# Fitting a nanobody to a RelE/ParE family toxin

The surface this nanobody covers has two parts: strands that offer hydrophobic and aromatic side chains, and neighbouring helices rich in glutamate and aspartate. It belongs to a RelE/ParE family toxin from a type II toxin-antitoxin system of Bacillales. All structures and outcomes here are computed predictions, and real binding may differ.

Target sequence: MKKENKKPFTVLFTEEFELSLDKIQHFFSDQGEETLNWWYAKEDEIIDYIDDKLSSNPFIGQSVESGSFKGLRRLIYGKSRHKMLNYVIYYAVHENDGYVDVINILPSRTERKRIRK

Starting nanobody: EVQLVESGGGLVQPGGSLRLSCAASGFKSWEPYMGWFRQAPGQEREFVAAINLVLGPTDYSDSAEGRFTISRDNAKNTVYLQMNSLKPEDTGVYFCARSPTGNLGSRRGVWGQGTQVTVSS

A model of the two together, with the target as the first chain:
């Protein structure tokens, strides 16, 4: 047969992930319609990125060794330097079943972002 | 340009059967959840059935379980709802939905326009 590549893992987005996206959206909805429309487009971009990266290789993220998300893995979305809008995505890999559960997304803060000017 | 197009509704007597179809186009790979809601006049939409198009797991409302079967034909990008032992309370508009998450009713989901099912003597 002459095709086809299948991605090694199926990426599933949980209701918990959706709730965490809703919290971020709510933050932007208070800043006007233009900002909210920008967020809708950004949200789609983030979801596409998560699917693209994790369906190919879910082990690209770091293991979480402590804290509330211990036992999960985490993937970072954002520009590499001077990051103003970075997100940390938490997920679980079900390697034997070929699936990934994407569980949470949180805004991340760099050391520079935590320091008030 | 995402689309969900329902078909297969109609008028049927109590105890009869119908098969609904929902053809999908334009969706991304990360939108694997698809299913059905229904709405009677004056009522809110209620969940009927859902399927994960990749993994195959299904879920049913209490009223649908045992009588309705959701299934898929991924080659046709189509999901079916086989409805057996239909009752007058099954009457309503049946909407297809597709979503990235198992919450098909979320704002991130997409709805079809609906197909009427009427169960009456």
């Amino acid at each position: 047969m002459k095709k086809e590549n299948k991605k090694p893992f199926t990426v599933l987005f949980t209701e918990e992930f959706e709730l965490s996206l809703d919290k971020i959206q709510h933050f932007f909805s208070d800043q006007g319609e233009e900002t909210l429309n920008w967020w809708y487009a950004k949200e789609d971009e983030i979801i596409d990125y998560i699917d693209d990266k994790l369906s190919s290789n879910p082990f690209i993220g770091q293991s979480v060794e402590s804290g509330s998300f211990k036992g999960l893995r985490r993937l970072i979305y954002g520009k590499s330097r001077h990051k103003m809008l970075n997100y940390v995505i938490y997920y679980a890999v079900h390697e034997n079943d070929g699936y990934v559960d994407v569980i949470n997304i949180l805004p991340s803060r760099t050391e520079r972002k935590r320091i008030r000017k | 340009e995402v689309q969900l197009v329902e078909s297969g509704g109609g008028l049927v007597q109590p105890g009869g059967s119908l098969r609904l179809s929902c053809a999908a186009s334009g969706f991304k790979s990360w939108e694997p959840y698809m299913g059905w809601f229904r709405q009677a006049p004056g009522q809110e939409r209620e969940f009927v059935a859902a399927i994960n198009l990749v993994l195959g797991p299904t879920d049913y409302s209490d009223s649908a379980e045992g009588r309705f079967t959701i299934s898929r034909d991924n080659a046709k990008n189509t999901v079916y709802l086989q409805m057996n032992s239909l009752k007058p309370e099954d009457t309503g508009v049946y909407f297809c939905a597709r979503s990235p998450t198992g919450n098909l009713g979320s704002r991130r989901g997409v709805w079809g326009q609906g197909t009427q099912v009427t169960v009456s003597s």

Residues are numbered sequentially along each chain, without an antibody numbering scheme. Every swap is in the binder, and each trial is compared with the parent sequence, the best design up to that point.

## Trial 1: p.Tyr33Leu, p.Leu55Val, p.Arg107Val

Q: Tyr33 in CDR1 grazes target Leu12, and Leu55 in CDR2 rests against target Leu12 and Tyr99. Arg107 in CDR3 hydrogen-bonds to target Gln25, lies against Tyr40 and forms a salt bridge with Glu43. What happens when all three become smaller aliphatic residues?

A: The combination is predicted to be strongly deleterious, with no reliable binding pose. Lost reach and a lost charge pair are plausible causes, but their shares cannot be separated.

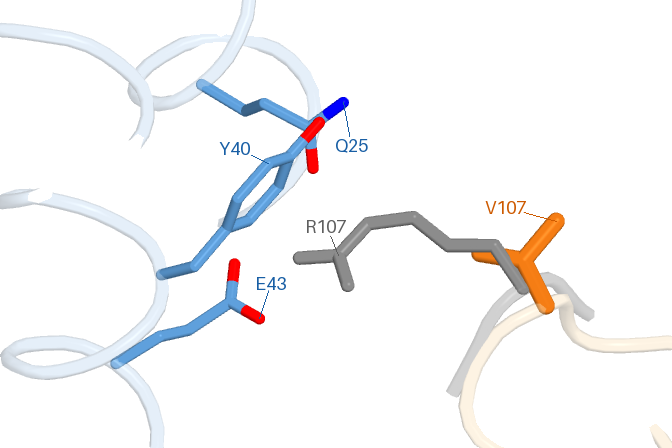
The p.Arg107Val swap, with the old side chain in gray, the new one in orange, and target Gln25, Tyr40 and Glu43 in blue. These views use one predicted model apiece and draw its polar contacts as dashes; the description keeps to bonds found in a majority of the models.

## Trial 2: p.Leu55Arg, p.Arg107Tyr, p.Arg108Phe

Q: Arg108 in CDR3 forms salt bridges with target Glu18, Asp22 and Glu43 and touches Leu21. Can aromatic rings replace it and Arg107, while arginine replaces Leu55 beside target Leu12 and Tyr99?

A: A strongly deleterious effect is predicted, and the nanobody's placement becomes uncertain. The swaps probably remove positive charge where the target is acidic and add it where the target is hydrophobic.

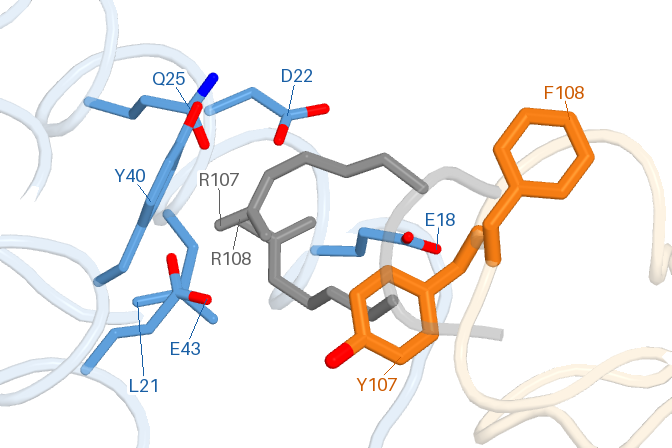
The p.Arg107Tyr and p.Arg108Phe swaps, overlaid on the parent pose near target Glu18, Asp22, Tyr40 and Glu43.

## Trial 3: p.Ser106His

Q: Ser106 in CDR3 hydrogen-bonds to target Glu18. How does histidine, a larger hydrogen-bonding residue, fare?

A: It is predicted to be deleterious. No dependable pose emerges, so a poor fit for the ring in this setting is only a guess.

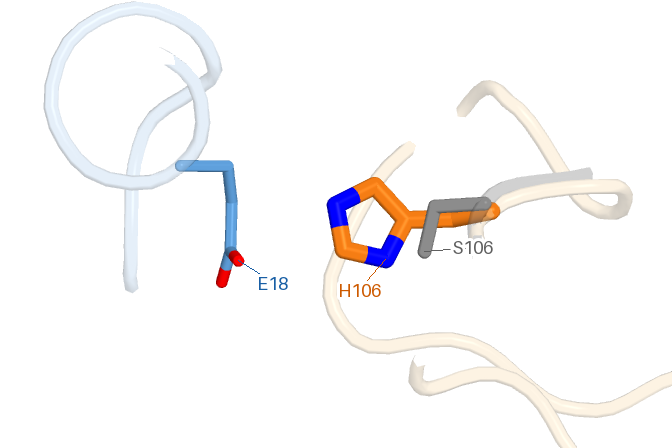
The p.Ser106His swap beside target Glu18.

## Trial 4: p.Trp30Ile, p.Ser106Lys, p.Arg107Gln

Q: Trp30 in CDR1 lies against target Phe13, Ile47 and Asp51 and hydrogen-bonds to Asp48. What if it becomes isoleucine, while a positive charge moves from binder position 107, by target Glu43, to 106, by target Glu18?

A: The prediction is strongly deleterious, without a trustworthy pose. Isoleucine has neither the indole's broad face nor its hydrogen-bond donor, though the CDR3 swaps may also contribute.

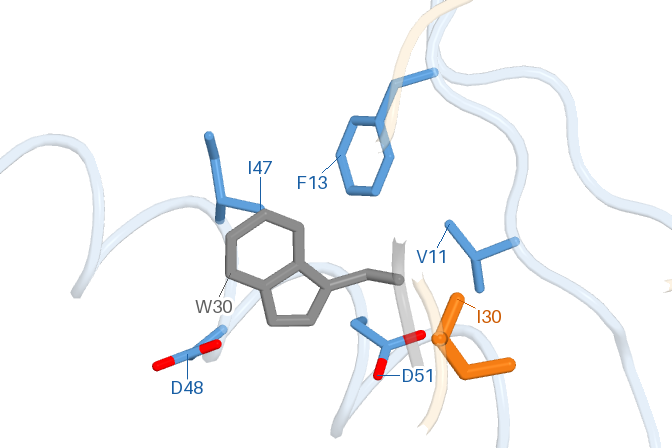
The p.Trp30Ile swap, overlaid on the parent pose near target Phe13, Ile47, Asp48 and Asp51.

## Trial 5: p.Gly102Ala

Q: Gly102 in CDR3 only brushes target Glu15. Does an added methyl group matter?

A: The swap is predicted to be beneficial and enters the parent sequence. Alanine makes the same marginal contact, so the interface does not explain the gain. Reduced loop flexibility is one possibility.

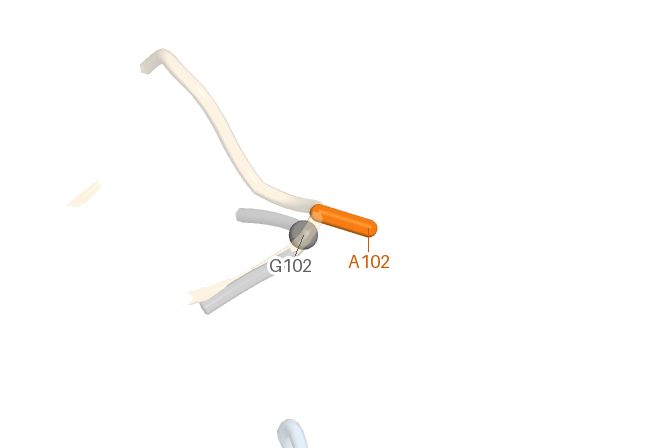
The p.Gly102Ala swap, with no target residue close enough to draw.

## Trial 6: p.Ser106His

Q: With Ala102 in the binder, Ser106 still hydrogen-bonds to target Glu18. What does histidine do in this background?

A: Here it is predicted to be strongly deleterious, again with an uncertain pose. Ala102 apparently does nothing to help accommodate the ring.

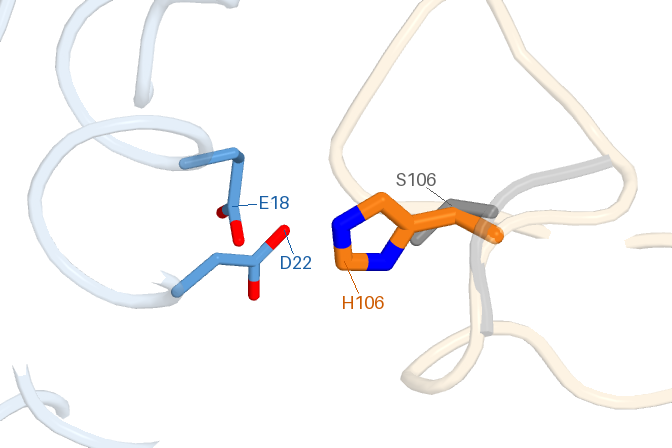
The p.Ser106His swap near target Glu18 and Asp22.

## Trial 7: p.Ser29Asp, p.Thr101Leu, p.Arg108Met

Q: Ser29 in CDR1 hydrogen-bonds to target Asp51. Thr101 in CDR3 nestles against target Phe13, Thr14 and Glu18, hydrogen-bonding to the last, and Arg108 pairs with three target carboxylates. What follows from replacing all three?

A: Together the swaps are predicted to be strongly deleterious, leaving no convincing complex. Each is suspect: aspartate may repel target Asp51, leucine lacks threonine's hydroxyl, and methionine cannot form salt bridges.

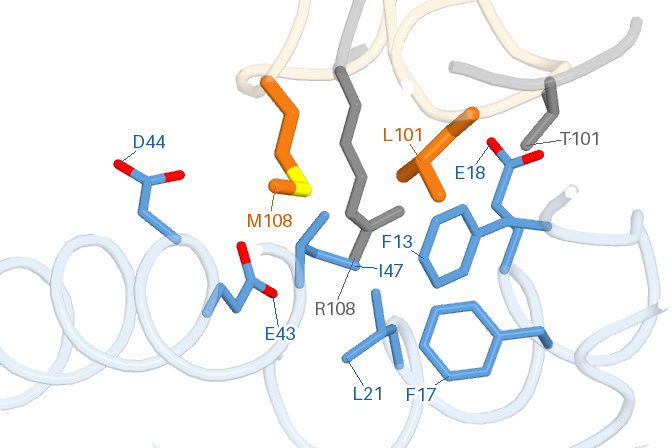
The p.Thr101Leu and p.Arg108Met swaps near target Phe13, Glu18, Leu21 and Glu43.

## Trial 8: p.Ala102Asn, p.Ser106Arg, p.Arg107Gln

Q: In this parent sequence, Ala102 skims target Glu15, while Ser106 and Arg107 hydrogen-bond to target Glu18 and Gln25 respectively. Can the arginine move back one position, with asparagine at 102?

A: The result is predicted to be strongly deleterious, and the pose is unresolved. Net charge is unchanged, which suggests that the placement and size of side chains matter too.

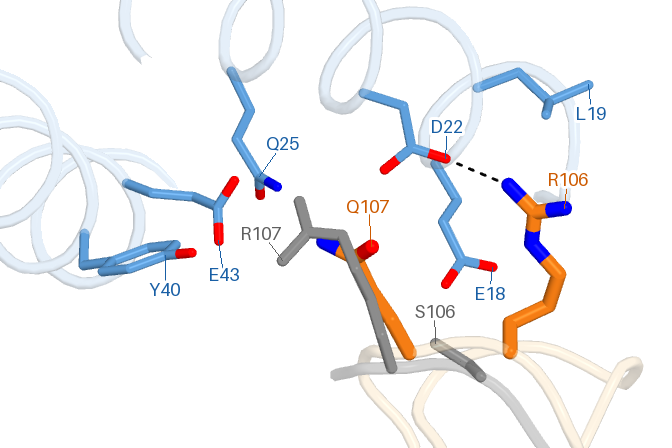
The p.Arg107Gln and p.Ser106Arg swaps near target Glu18, Asp22, Gln25 and Glu43.

## Trial 9: p.Pro32Asn, p.Ala102Gly, p.Ser106His

Q: Pro32 in CDR1 scarcely reaches target Leu12, Ala102 skims target Glu15, and Ser106 bonds to target Glu18. What happens when histidine arrives together with asparagine at 32 and the original glycine at 102?

A: This set is predicted to be strongly beneficial and becomes the parent sequence. Asn32 hydrogen-bonds to the backbone of target Val11 and rests on Leu12. His106 hydrogen-bonds to target Glu18 and Asp22, and lies against Glu18 as binder Arg108 gives up that packing. Binder Val54 also gains contact with target Leu12.

The design differs from that of trial 3 only by Asn32, so that swap makes the difference when His106 is present. Perhaps a better grip on the target strand seats CDR3 where histidine can reach both acids.

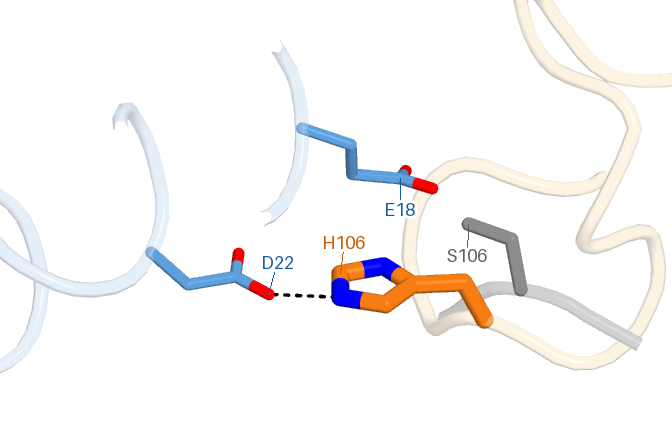
The p.Ser106His swap with target Glu18 and Asp22.

## Trial 10: p.Lys28His, p.Trp30Lys, p.Arg107Asp

Q: Lys28 in CDR1 forms a salt bridge with target Asp48, Trp30 covers target Phe13 and Ile47, and Arg107 pairs with target Glu43. How does rearranging charge across these sites play out?

A: It is predicted to be strongly deleterious, with no credible pose. Aspartate probably repels target Glu43, lysine is a poor substitute for an aromatic face, and mostly uncharged histidine is a weaker partner for target Asp48.

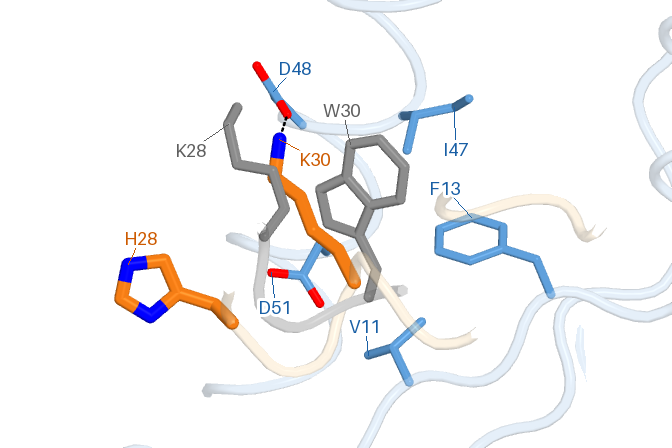
The p.Trp30Lys and p.Lys28His swaps near target Phe13, Ile47, Asp48 and Asp51.

## Trial 11: p.Trp30Met

Q: Can flexible, hydrophobic methionine stand in for Trp30 against target Phe13, Ile47, Asp48 and Asp51?

A: This single swap is predicted to be strongly deleterious. Methionine keeps only the contact with target Asp51. Binder Lys28 loses its salt bridge, Ser29 its hydrogen bond, and Thr101 its contact with target Thr14. New contacts, from Tyr33 to the backbone of target Phe13 and from Arg107 and Arg108 to target Asp44, do not compensate. The indole seems to position its neighbours as well as supply contacts of its own.

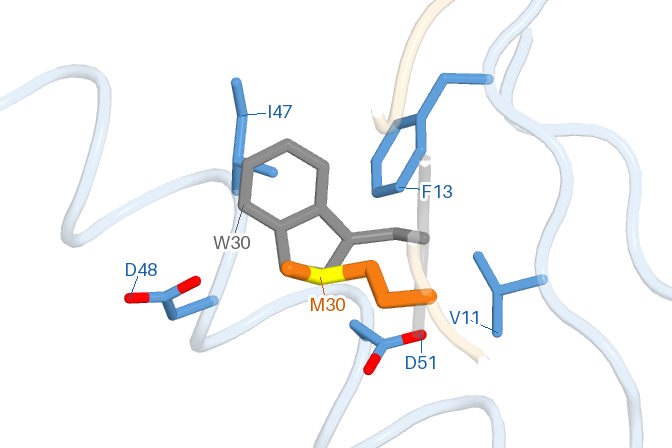
The p.Trp30Met swap near target Phe13, Ile47, Asp48 and Asp51.

## Trial 12: p.Val54Gln, p.Leu55Met, p.Arg107Leu

Q: Val54 and Leu55 in CDR2 together cover target Thr10, Leu12 and Tyr99, while Arg107 engages target Gln25, Tyr40 and Glu43. What do longer CDR2 side chains and leucine at 107 bring?

A: The predicted effect is strongly deleterious. Met55 keeps leucine's contacts and adds target Thr10, but Gln54 loses target Leu12, Leu107 merely grazes target Gln25, and Thr101 parts from target Thr14. Losing the arginine's interactions is a likely contributor, although it is not tested alone.

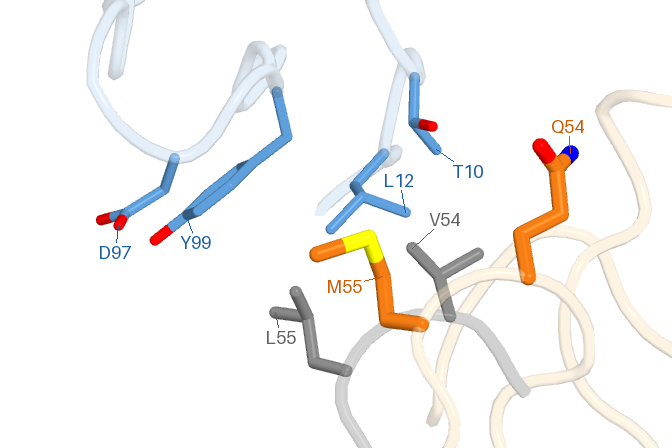
The p.Leu55Met and p.Val54Gln swaps near target Thr10, Leu12 and Tyr99.

## Trial 13: p.Asn32Gln, p.His106Trp, p.Arg108Asn

Q: Asn32 bonds to the backbone of target Val11, His106 to target Glu18 and Asp22, and Arg108 pairs with both acids and target Glu43. Will other hydrogen-bond donors serve?

A: They are predicted to be strongly deleterious, and no reliable pose remains. Hydrogen bonds depend on reach and direction, which all three swaps alter, and the lost positive charge may add to the cost.

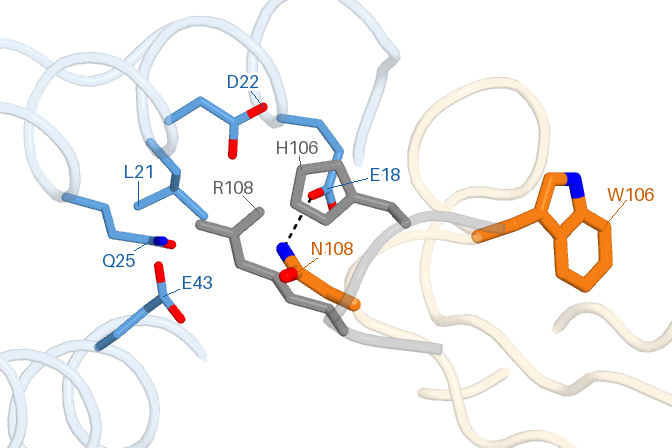
The p.Arg108Asn and p.His106Trp swaps near target Glu18, Leu21, Asp22 and Glu43.

## Trial 14: p.Thr101Lys

Q: Thr101 sits against target Phe13 and Thr14 and hydrogen-bonds to Glu18. Does a positive charge suit this spot beside an acid?

A: Lysine is predicted to be strongly deleterious, leaving the binding mode uncertain. The site probably has room only for a short side chain, which would also fit the result with leucine in trial 7.

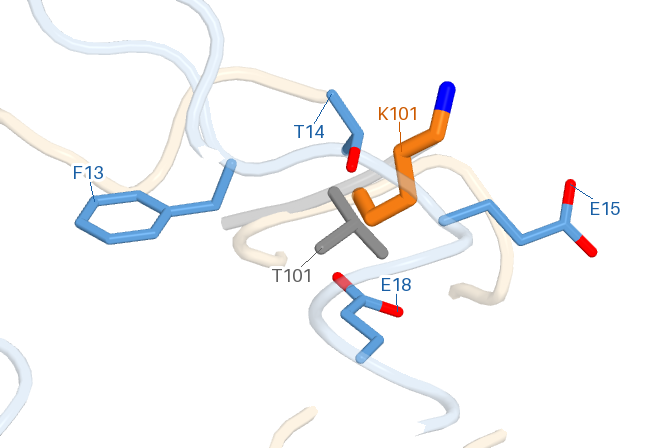
The p.Thr101Lys swap near target Phe13, Thr14, Glu15 and Glu18.

## Trial 15: p.Ser29Thr, p.Leu55Phe, p.Gly102Ser

Q: Ser29 bonds to target Asp51, Leu55 rests on target Leu12 and Tyr99, and Gly102 brushes target Glu15. What if each grows a little?

A: The combination is predicted to be neutral and is not carried forward. Thr29 and Phe55 preserve the old contacts, Ser102 and the backbone of binder Asn103 hydrogen-bond to target Glu15, and Arg108 adds contacts with target Glu18 and Gln25. The extra bonds may simply replace bonds to water.

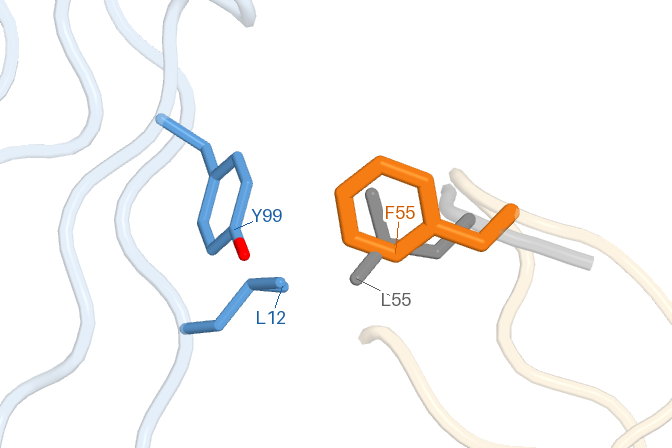
The p.Leu55Phe swap beside target Leu12 and Tyr99.

## Trial 16: p.Glu31Tyr

Q: Glu31 in CDR1 has no persistent contact with the target. Does tyrosine change anything?

A: The swap is predicted to be beneficial and joins the parent sequence. Tyr31 has no lasting target contact either, though binder Lys28 now also lies against target Asp48. Contacts explain little here, but removing a negative charge may ease repulsion from the acidic surface.

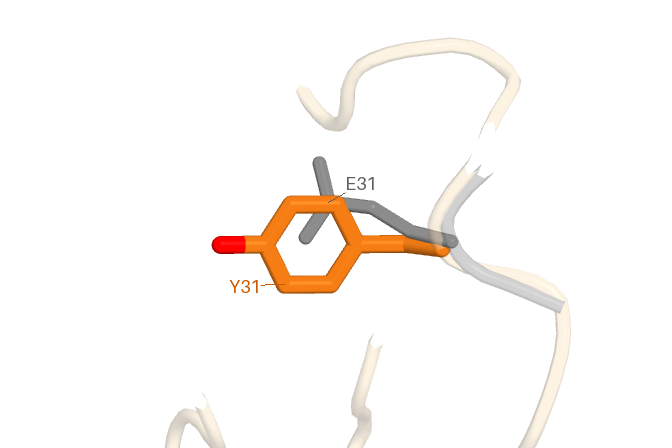
The p.Glu31Tyr swap, with no target residue near enough to show.

## Trial 17: p.Lys28Ser, p.Tyr33Phe, p.Asn103Leu

Q: Lys28 pairs with target Asp48, Tyr33 lightly touches target Leu12 and Phe13, and Asn103 in CDR3 leans on target Glu15. How do less polar replacements fare?

A: They are predicted to be deleterious. Leu103 adds contact with target Leu19, but Ser28 loses hold of the target. Binder Arg108 trades target Glu18, Leu21 and Asp22 for Asp44, while His106 and Arg107 gain contacts with target Asp22. The lost lysine salt bridge and this rearrangement may outweigh the added packing.

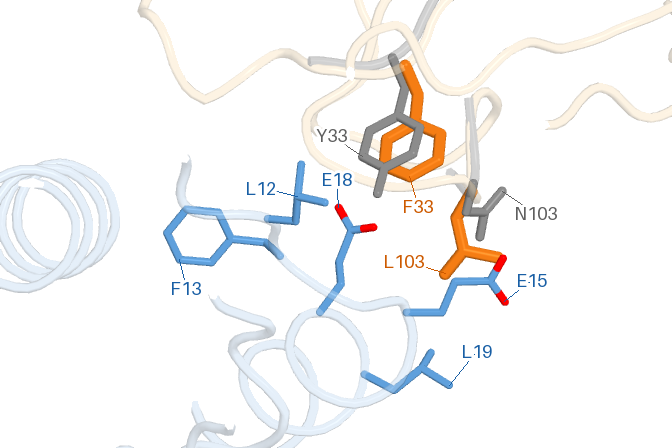
The p.Asn103Leu and p.Tyr33Phe swaps near target Leu12, Phe13, Glu15 and Leu19.

## The final design: p.Glu31Tyr, p.Pro32Asn, p.Ser106His

The best design comes from trial 16. Relative to the start, its three swaps together are predicted to be strongly beneficial, and its interface is modelled with confidence.

Final nanobody: EVQLVESGGGLVQPGGSLRLSCAASGFKSWYNYMGWFRQAPGQEREFVAAINLVLGPTDYSDSAEGRFTISRDNAKNTVYLQMNSLKPEDTGVYFCARSPTGNLGHRRGVWGQGTQVTVSS

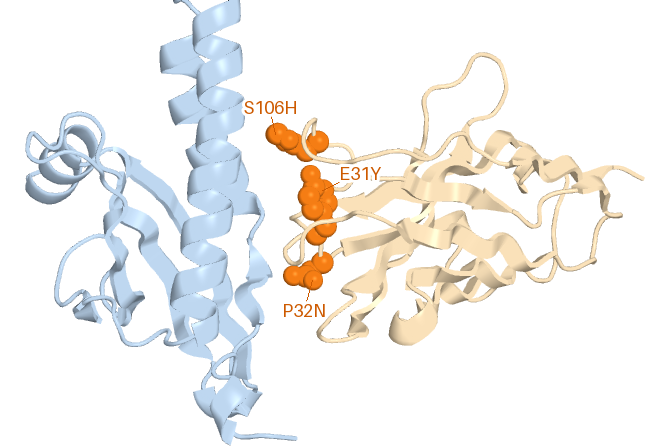
The final complex, with the target in pale blue, the binder in pale orange, and side chains that differ from the start as orange spheres.

## What this target wants from a binder

In CDR1, the predictions favor Trp30, whose broad ring covers target Phe13 and Ile47 and donates a hydrogen bond to Asp48. Beside it, they favor a positive residue at 28 for target Asp48 and a small hydroxyl residue at 29 for target Asp51. Tyrosine is preferred to glutamate at 31. Asn32 rests on target Leu12, although its backbone hydrogen bond is not among the final contacts. In CDR2, hydrophobic residues at 54 and 55 cover target Thr10, Leu12 and Tyr99, with some apparent latitude at 55.

In CDR3, the predictions favor compact Thr101, and Arg107 and Arg108 facing target Glu18, Asp22 and Glu43. Every variant lacking either arginine fares much worse, though always alongside other swaps. His106 bridges target Glu18 and Asp22, but is favored only in the company of Asn32.

The predictions argue against shrinking Trp30, lengthening Thr101, removing the arginines or placing acids opposite the target's acids. Even on this negative surface, positive charge appears useful only where the side chain fits.